The target is the putative HNH nuclease YajD from Bacillaceae, possibly a single domain of it.

Target sequence: MAILKRDEYQCRECRRYGKATQADMVHHVYPMETHPKLAFNNDNLISLCNRCHEKMHNRFDRGFTDKGKEWMDRLADKLIPPT

Starting binder sequence: MSEEKLDKMIDFAIEMKRENPDFEVYAEEVGNEGVVTFGIYSSGRIAAYITVSLSNKGKVKVKVKGSKKEKEVYEEAKEKAEYFKERLEEKLRQ

Every structure and effect described here comes from computational prediction, not measurement.

In the binder's second strand, Tyr41 only grazes target Asn50. After Tyr41Arg, is the binder predicted to hold the target more or less avidly?

Prediction: More avidly, it seems, and this becomes the running best. Arg41 forms a salt bridge with target Asp24 and a hydrogen bond with Asn50, while binder Ile46 gains a backbone hydrogen bond to Asp24. A long, positive side chain probably suits this acidic, polar patch.

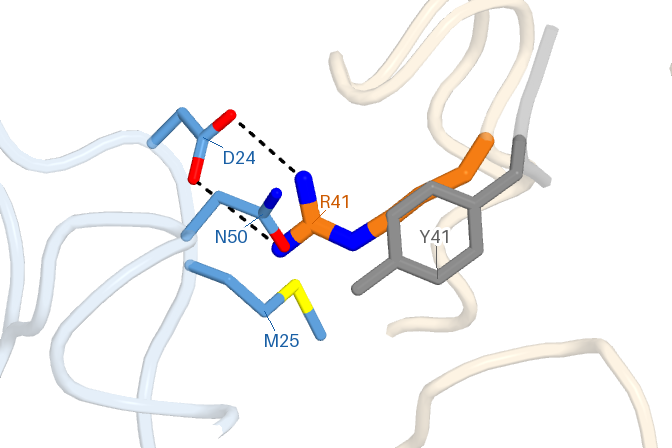
Tyr41Arg near target Asp24, Met25 and Asn50, with the old side chain gray, the new one orange and the target blue. Here and below, any dashes link polar atoms that lie close in one sampled model; a bond that most other predictions lack is treated as absent in the text.

Binder Glu24 rests on target Met25, Glu28 hydrogen-bonds to the backbone of target Met1, Ala2 and Ile3, and Tyr49 contacts target Met1 and Asp24. Would a variant with Glu24Leu, Glu28Tyr and Tyr49Arg outcompete the running best?

Prediction: No, plausibly it would lose. Leu24 keeps its packing, but Tyr28 loses the hydrogen bonds and Arg49 hardly reaches the target. Binder Arg41 also loses its polar contacts, so blame is hard to assign.

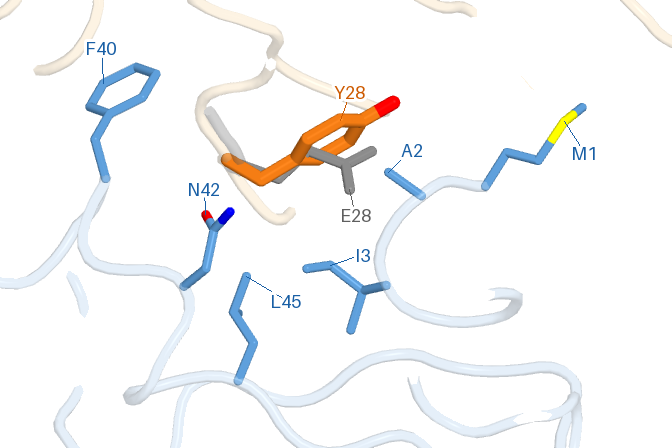
Glu28Tyr beside target Met1, Ala2 and Ile3.

In the binder's first helix, Glu3 forms a salt bridge with target Lys37 and Leu6 leans on target Phe40. What is the expected effect of Glu3Asp with Leu6Met?

Prediction: Essentially none, so the running best stays. Met6 still covers Phe40, while the shorter Asp3 loses the salt bridge, which suggests that bridge matters little.

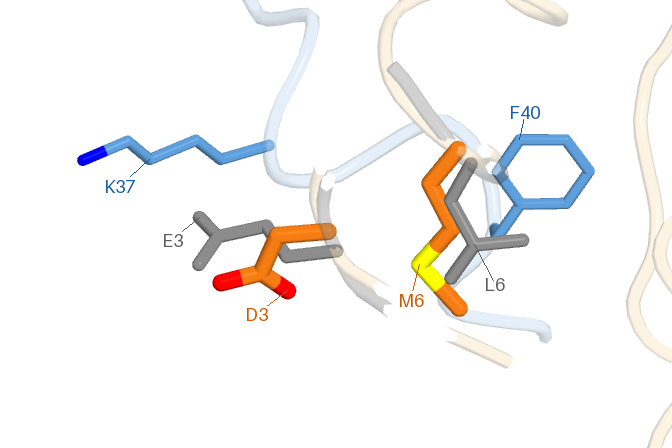
Glu3Asp and Leu6Met with target Lys37 and Phe40.

Binder Val30 brushes target Ala2, and Arg41 engages target Asp24 and Asn50. Are Val30Gly and Arg41Glu together predicted to strengthen or weaken binding?

Prediction: To weaken it greatly, and both are dropped. Gly30 makes no steady contact, and Glu41 gives up arginine's bonds and sits near the like-charged target Glu54. Repulsion is a likely cause, though glycine may also loosen the strand.

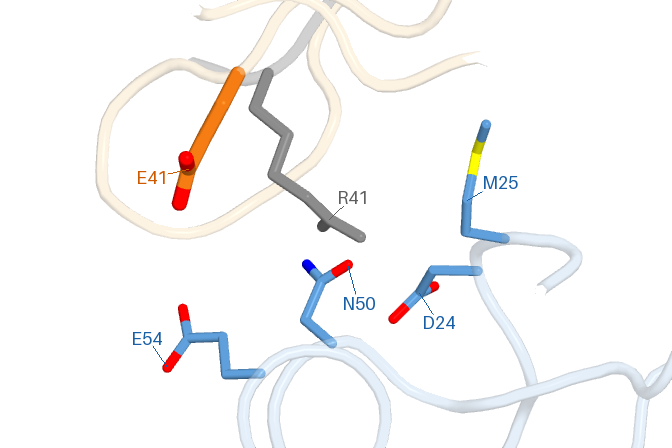
Arg41Glu among target Asp24, Asn50 and Glu54.

Binder Ser43 lies in a loop with no steady target contact. Does Ser43Lys make predicted binding more or less avid?

Prediction: Apparently neither, and it is not kept. Lysine finds no partner either, so its charge is probably too distant to matter.

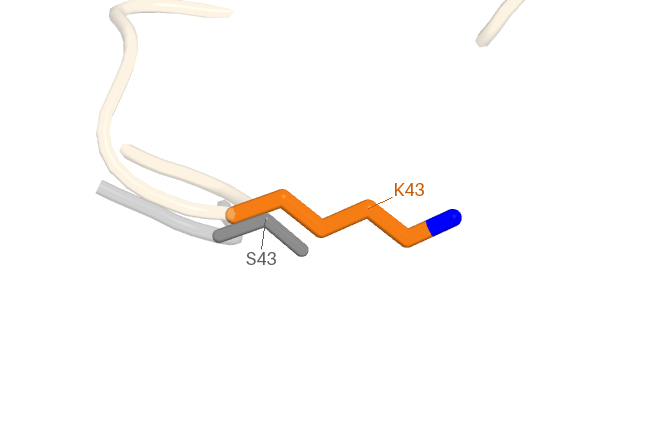
Ser43Lys, with no target residue close enough to draw.

Ile46, in the binder's third strand, packs against target Asp24 and makes a backbone hydrogen bond to it. Would Ile46Arg outcompete the running best?

Prediction: No, it would probably lose. Arg46 only skims Asp24 and Met25, and binder Glu24 and Tyr26 slip off Met25. Isoleucine's branched shape may seat this strand better than a flexible, charged side chain does.

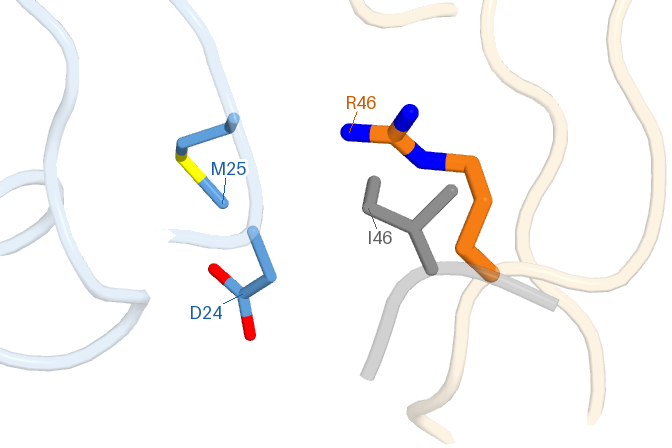
Ile46Arg beside target Asp24 and Met25.

Ala27, in the binder's first strand, makes a backbone hydrogen bond to target His28 and touches target Phe40. What effect is expected from Ala27Ser?

Prediction: No appreciable change in binding, so alanine stays. Serine keeps both contacts and adds hydrogen bonds to His28 and the backbone of target Ala39. These may merely repay the cost of taking its hydroxyl out of water.

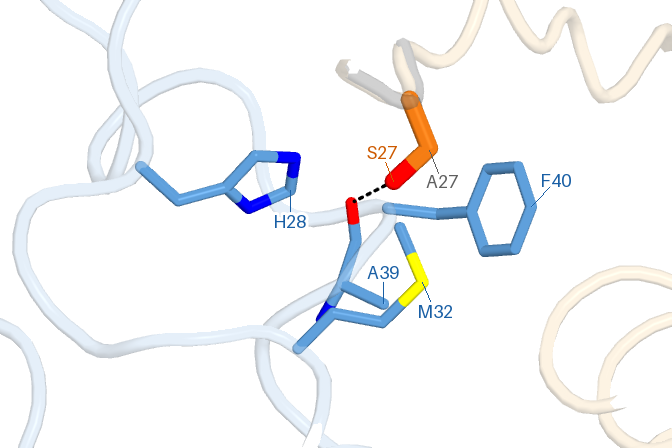
Ala27Ser among target His28, Ala39 and Phe40.

Binder Leu6 lies against target Phe40, and Glu28 bonds to the backbone of the target's first three residues. Would Leu6Glu with Glu28Asp strengthen or weaken predicted binding?

Prediction: Weaken it sharply, so neither is kept. Glu6 still touches Phe40, but Asp28 retains only packing on target Ile3, and binder Arg41 and Ile46 lose their bonds to target Asp24. Aspartate may be too short, and a negative charge against Phe40 could also hurt.

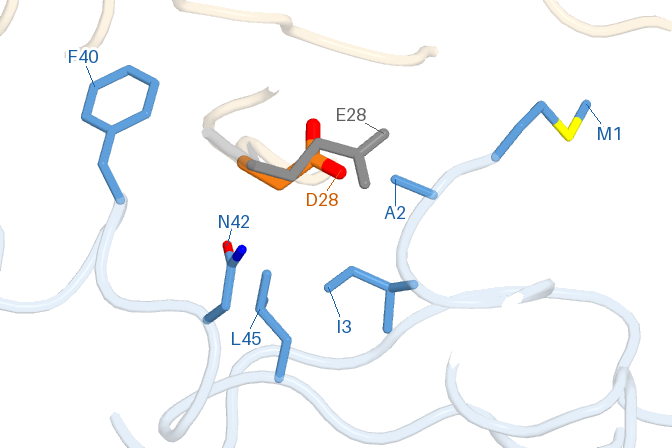
Glu28Asp near target Met1, Ala2 and Ile3.

Binder Ile10 touches target Met32, Pro36, Ala39 and Phe40, Gly34 barely reaches Phe40, and Tyr49 contacts target Met1 and Asp24. After Ile10Thr, Gly34Leu and Tyr49Arg, is modelled binding more or less avid?

Prediction: More avid, it seems, and all three enter the running best. Thr10 keeps only Pro36 and Ala39, and Arg49 bonds to the Asp24 backbone. Leu34 now packs against Phe40, as does binder Val36. Better burial of that ring could explain the gain, though no substitution is isolated.

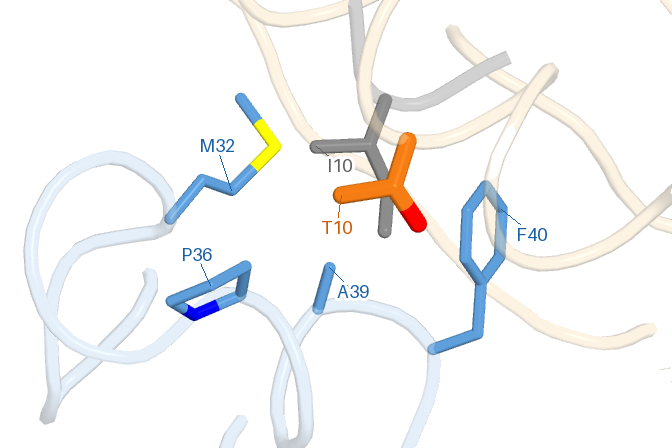
Ile10Thr with target Met32, Pro36, Ala39 and Phe40.

Along the binder's first strand, Glu24 grazes target His53, Tyr26 rests on target Val26, and Glu28 bonds to the target's first three residues. Would Glu24Ala, Tyr26Thr and Glu28Met together outcompete the running best?

Prediction: No, plausibly they would lose. Ala24 has no steady contact, Thr26 still meets Val26, and Met28 touches only target Ile3. Methionine cannot reproduce a carboxylate's hydrogen bonds, which probably contributes.

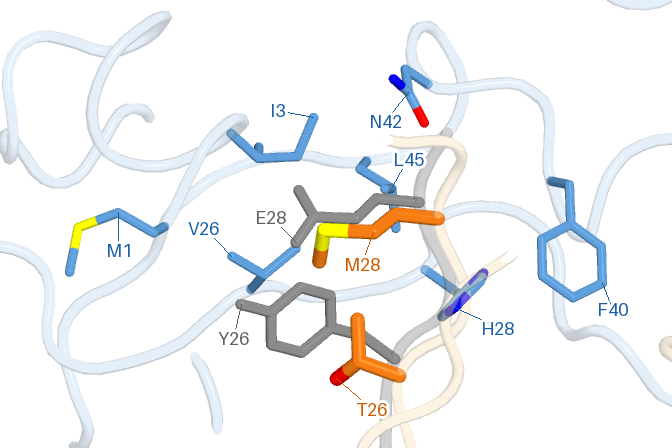
Glu28Met and Tyr26Thr near target Met1, Ile3 and Val26.

Binder Leu6 contacts target Phe40, and Glu29 makes a backbone hydrogen bond to target Asn42. What is the expected effect of Leu6His with Glu29Arg?

Prediction: Enhanced binding, and the pair joins the running best. Both contacts persist, and target Ala2 now packs against binder Glu28 instead of Val30. So little changes that the contacts do not explain the gain.

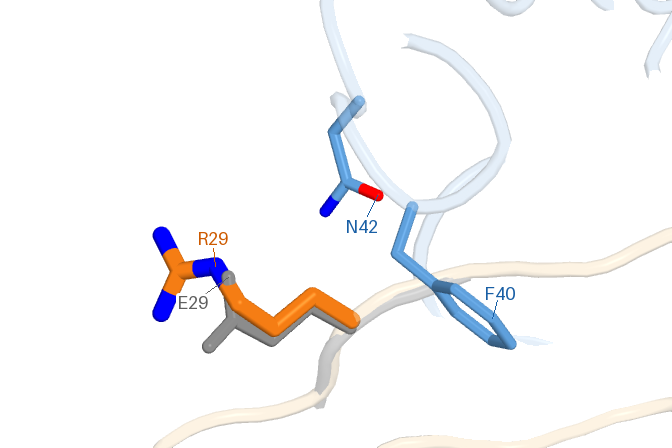
Glu29Arg near target Phe40 and Asn42.

Binder Ala27 still sits against target His28 and Phe40. Is Ala27Leu predicted to strengthen or weaken binding?

Prediction: To weaken it, so alanine remains. Leucine keeps the backbone bond and also reaches target Met32 and Ala39, but binder Val36 loses Phe40. Since serine is tolerated, the space probably suits only small side chains.

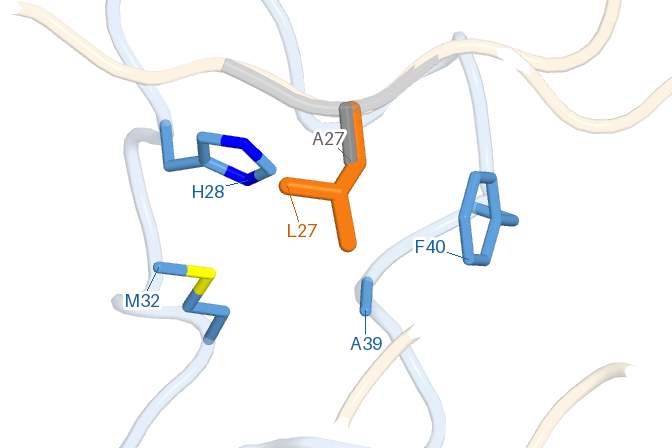
Ala27Leu among target His28, Met32, Ala39 and Phe40.

Binder His6 and Met9 pack against target Phe40, which Val35 only brushes. With His6Ile, Met9Ile and Val35Tyr, is predicted binding more or less avid?

Prediction: Less avid, it seems, and the set is dropped. Ile9 keeps its contact, but Ile6 and Tyr35 barely reach the ring, and binder Glu28 loses packing on target Met1 and Ala2. Thinner cover over Phe40 may contribute.

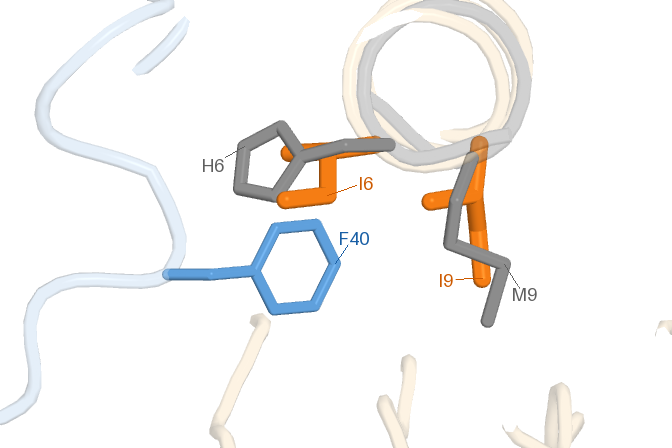
His6Ile and Met9Ile beside target Phe40.

Binder Tyr26 touches target Val26, Leu34 covers target Phe40, and Arg41 bonds to target Asn50. Would a variant with Tyr26Phe, Leu34Gly and Arg41Tyr outcompete the running best?

Prediction: No, it would likely lose. Phe26 adds contact with target Met1, but Gly34 nearly leaves Phe40 and Tyr41 loses the hydrogen bond. These two reversions undo parts of earlier gains and are the likelier causes.

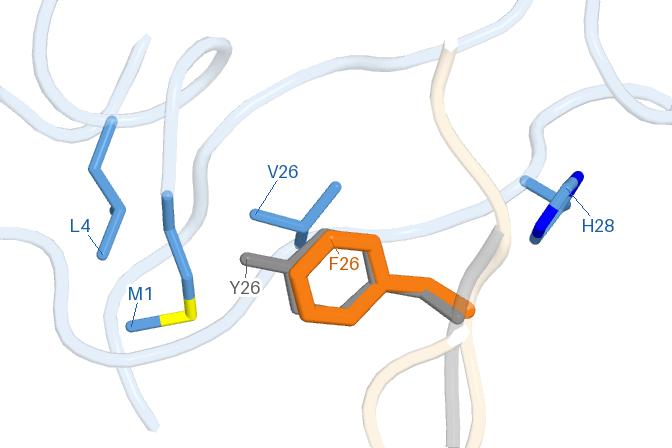
Tyr26Phe near target Met1, Leu4 and Val26.

Binder Ala13 lies against target Met32, Arg41 bonds to target Asn50, and Ile46 now just grazes target Asp24. What is expected from Ala13Glu, Arg41Lys and Ile46Val together?

Prediction: Greatly diminished binding, and none is kept. The complex cannot be placed with confidence, so new contacts are unknown. A larger, charged residue against nonpolar Met32 is one possible problem.

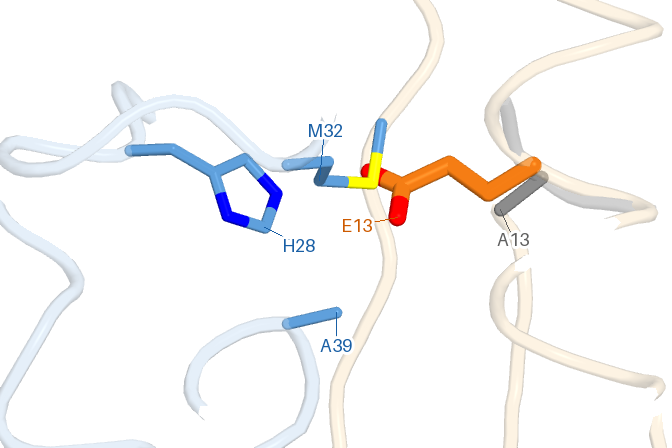
Ala13Glu, laid onto the earlier design's pose, near target His28, Met32 and Ala39.

Lys17, in the binder's first helix, forms a salt bridge with target Glu33. Is Lys17Arg predicted to strengthen or weaken binding?

Prediction: Neither; binding stays about the same, and lysine remains. Arginine keeps the bridge and adds packing on target Met32, suggesting either positive side chain serves.

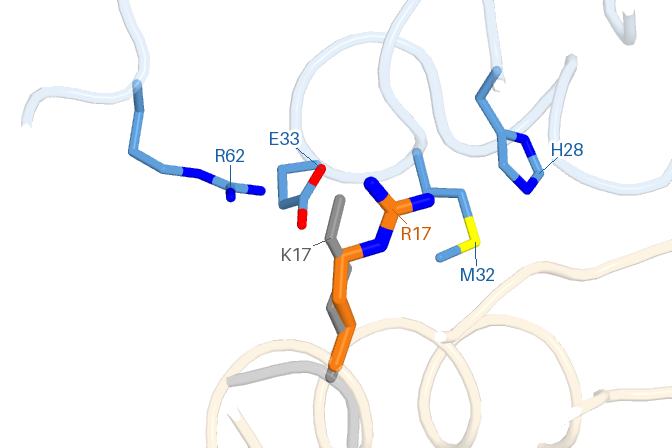
Lys17Arg near target Met32 and Glu33.

Binder Lys17 pairs with target Glu33, while Glu28 bonds to the target's first three residues. After Lys17Phe and Glu28Asp, is modelled binding more or less avid?

Prediction: Far less avid, it seems, so both are dropped. Phe17 has no steady contact, although binder Arg18 takes over the salt bridge. Asp28 again loses the backbone hydrogen bonds, supporting the idea that glutamate's length matters.

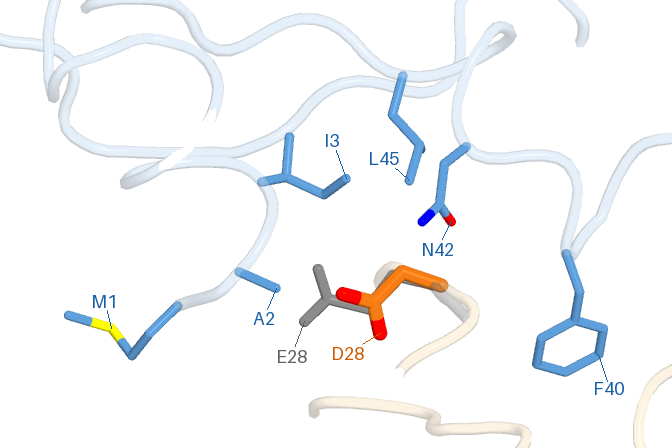
Glu28Asp beside target Met1, Ala2 and Ile3.

Binder Thr10 touches target Pro36, Val30 brushes target Ala2, and Val36 packs against target Phe40. Would Thr10Tyr, Val30Tyr and Val36Pro together outcompete the running best?

Prediction: No, plausibly they would lose badly. No reliable arrangement of the complex emerges. Proline could disrupt the binder's second strand, and the tyrosines could crowd the interface.

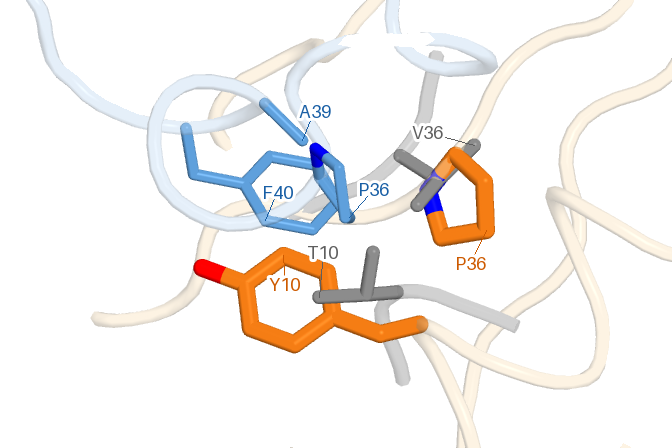
Thr10Tyr and Val36Pro near target Pro36, Ala39 and Phe40.

The best design overall carries Leu6His, Ile10Thr, Glu29Arg, Gly34Leu, Tyr41Arg and Tyr49Arg. It is predicted to bind far better than the start, with a confidently modelled interface.

Final binder sequence: MSEEKHDKMTDFAIEMKRENPDFEVYAERVGNELVVTFGIRSSGRIAARITVSLSNKGKVKVKVKGSKKEKEVYEEAKEKAEYFKERLEEKLRQ

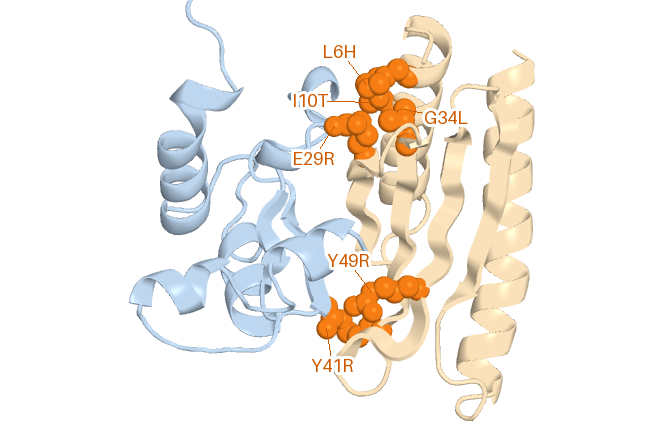
The final complex, with the target pale blue, the binder pale orange and the substituted side chains as orange spheres.

The predictions favor a binder whose first strand makes backbone hydrogen bonds from positions 27 and 29 to target His28 and Asn42. Position 27 should stay small, and position 28 should be glutamate, reaching the backbone of target Met1, Ala2 and Ile3. Every variant replacing it fares worse, though always alongside other substitutions.

They also favor surrounding target Phe40 with binder His6, Met9, Leu34 and Val36, and keeping Ala13 and Ile14 against target Met32. On the polar side, they favor arginine at binder position 41 near target Asp24 and Asn50, isoleucine at 46, and lysine or arginine at 17 facing target Glu33. The choices to avoid are bulk at 27, arginine at 46 and, less certainly, an acid at 13 or 41 and proline at 36.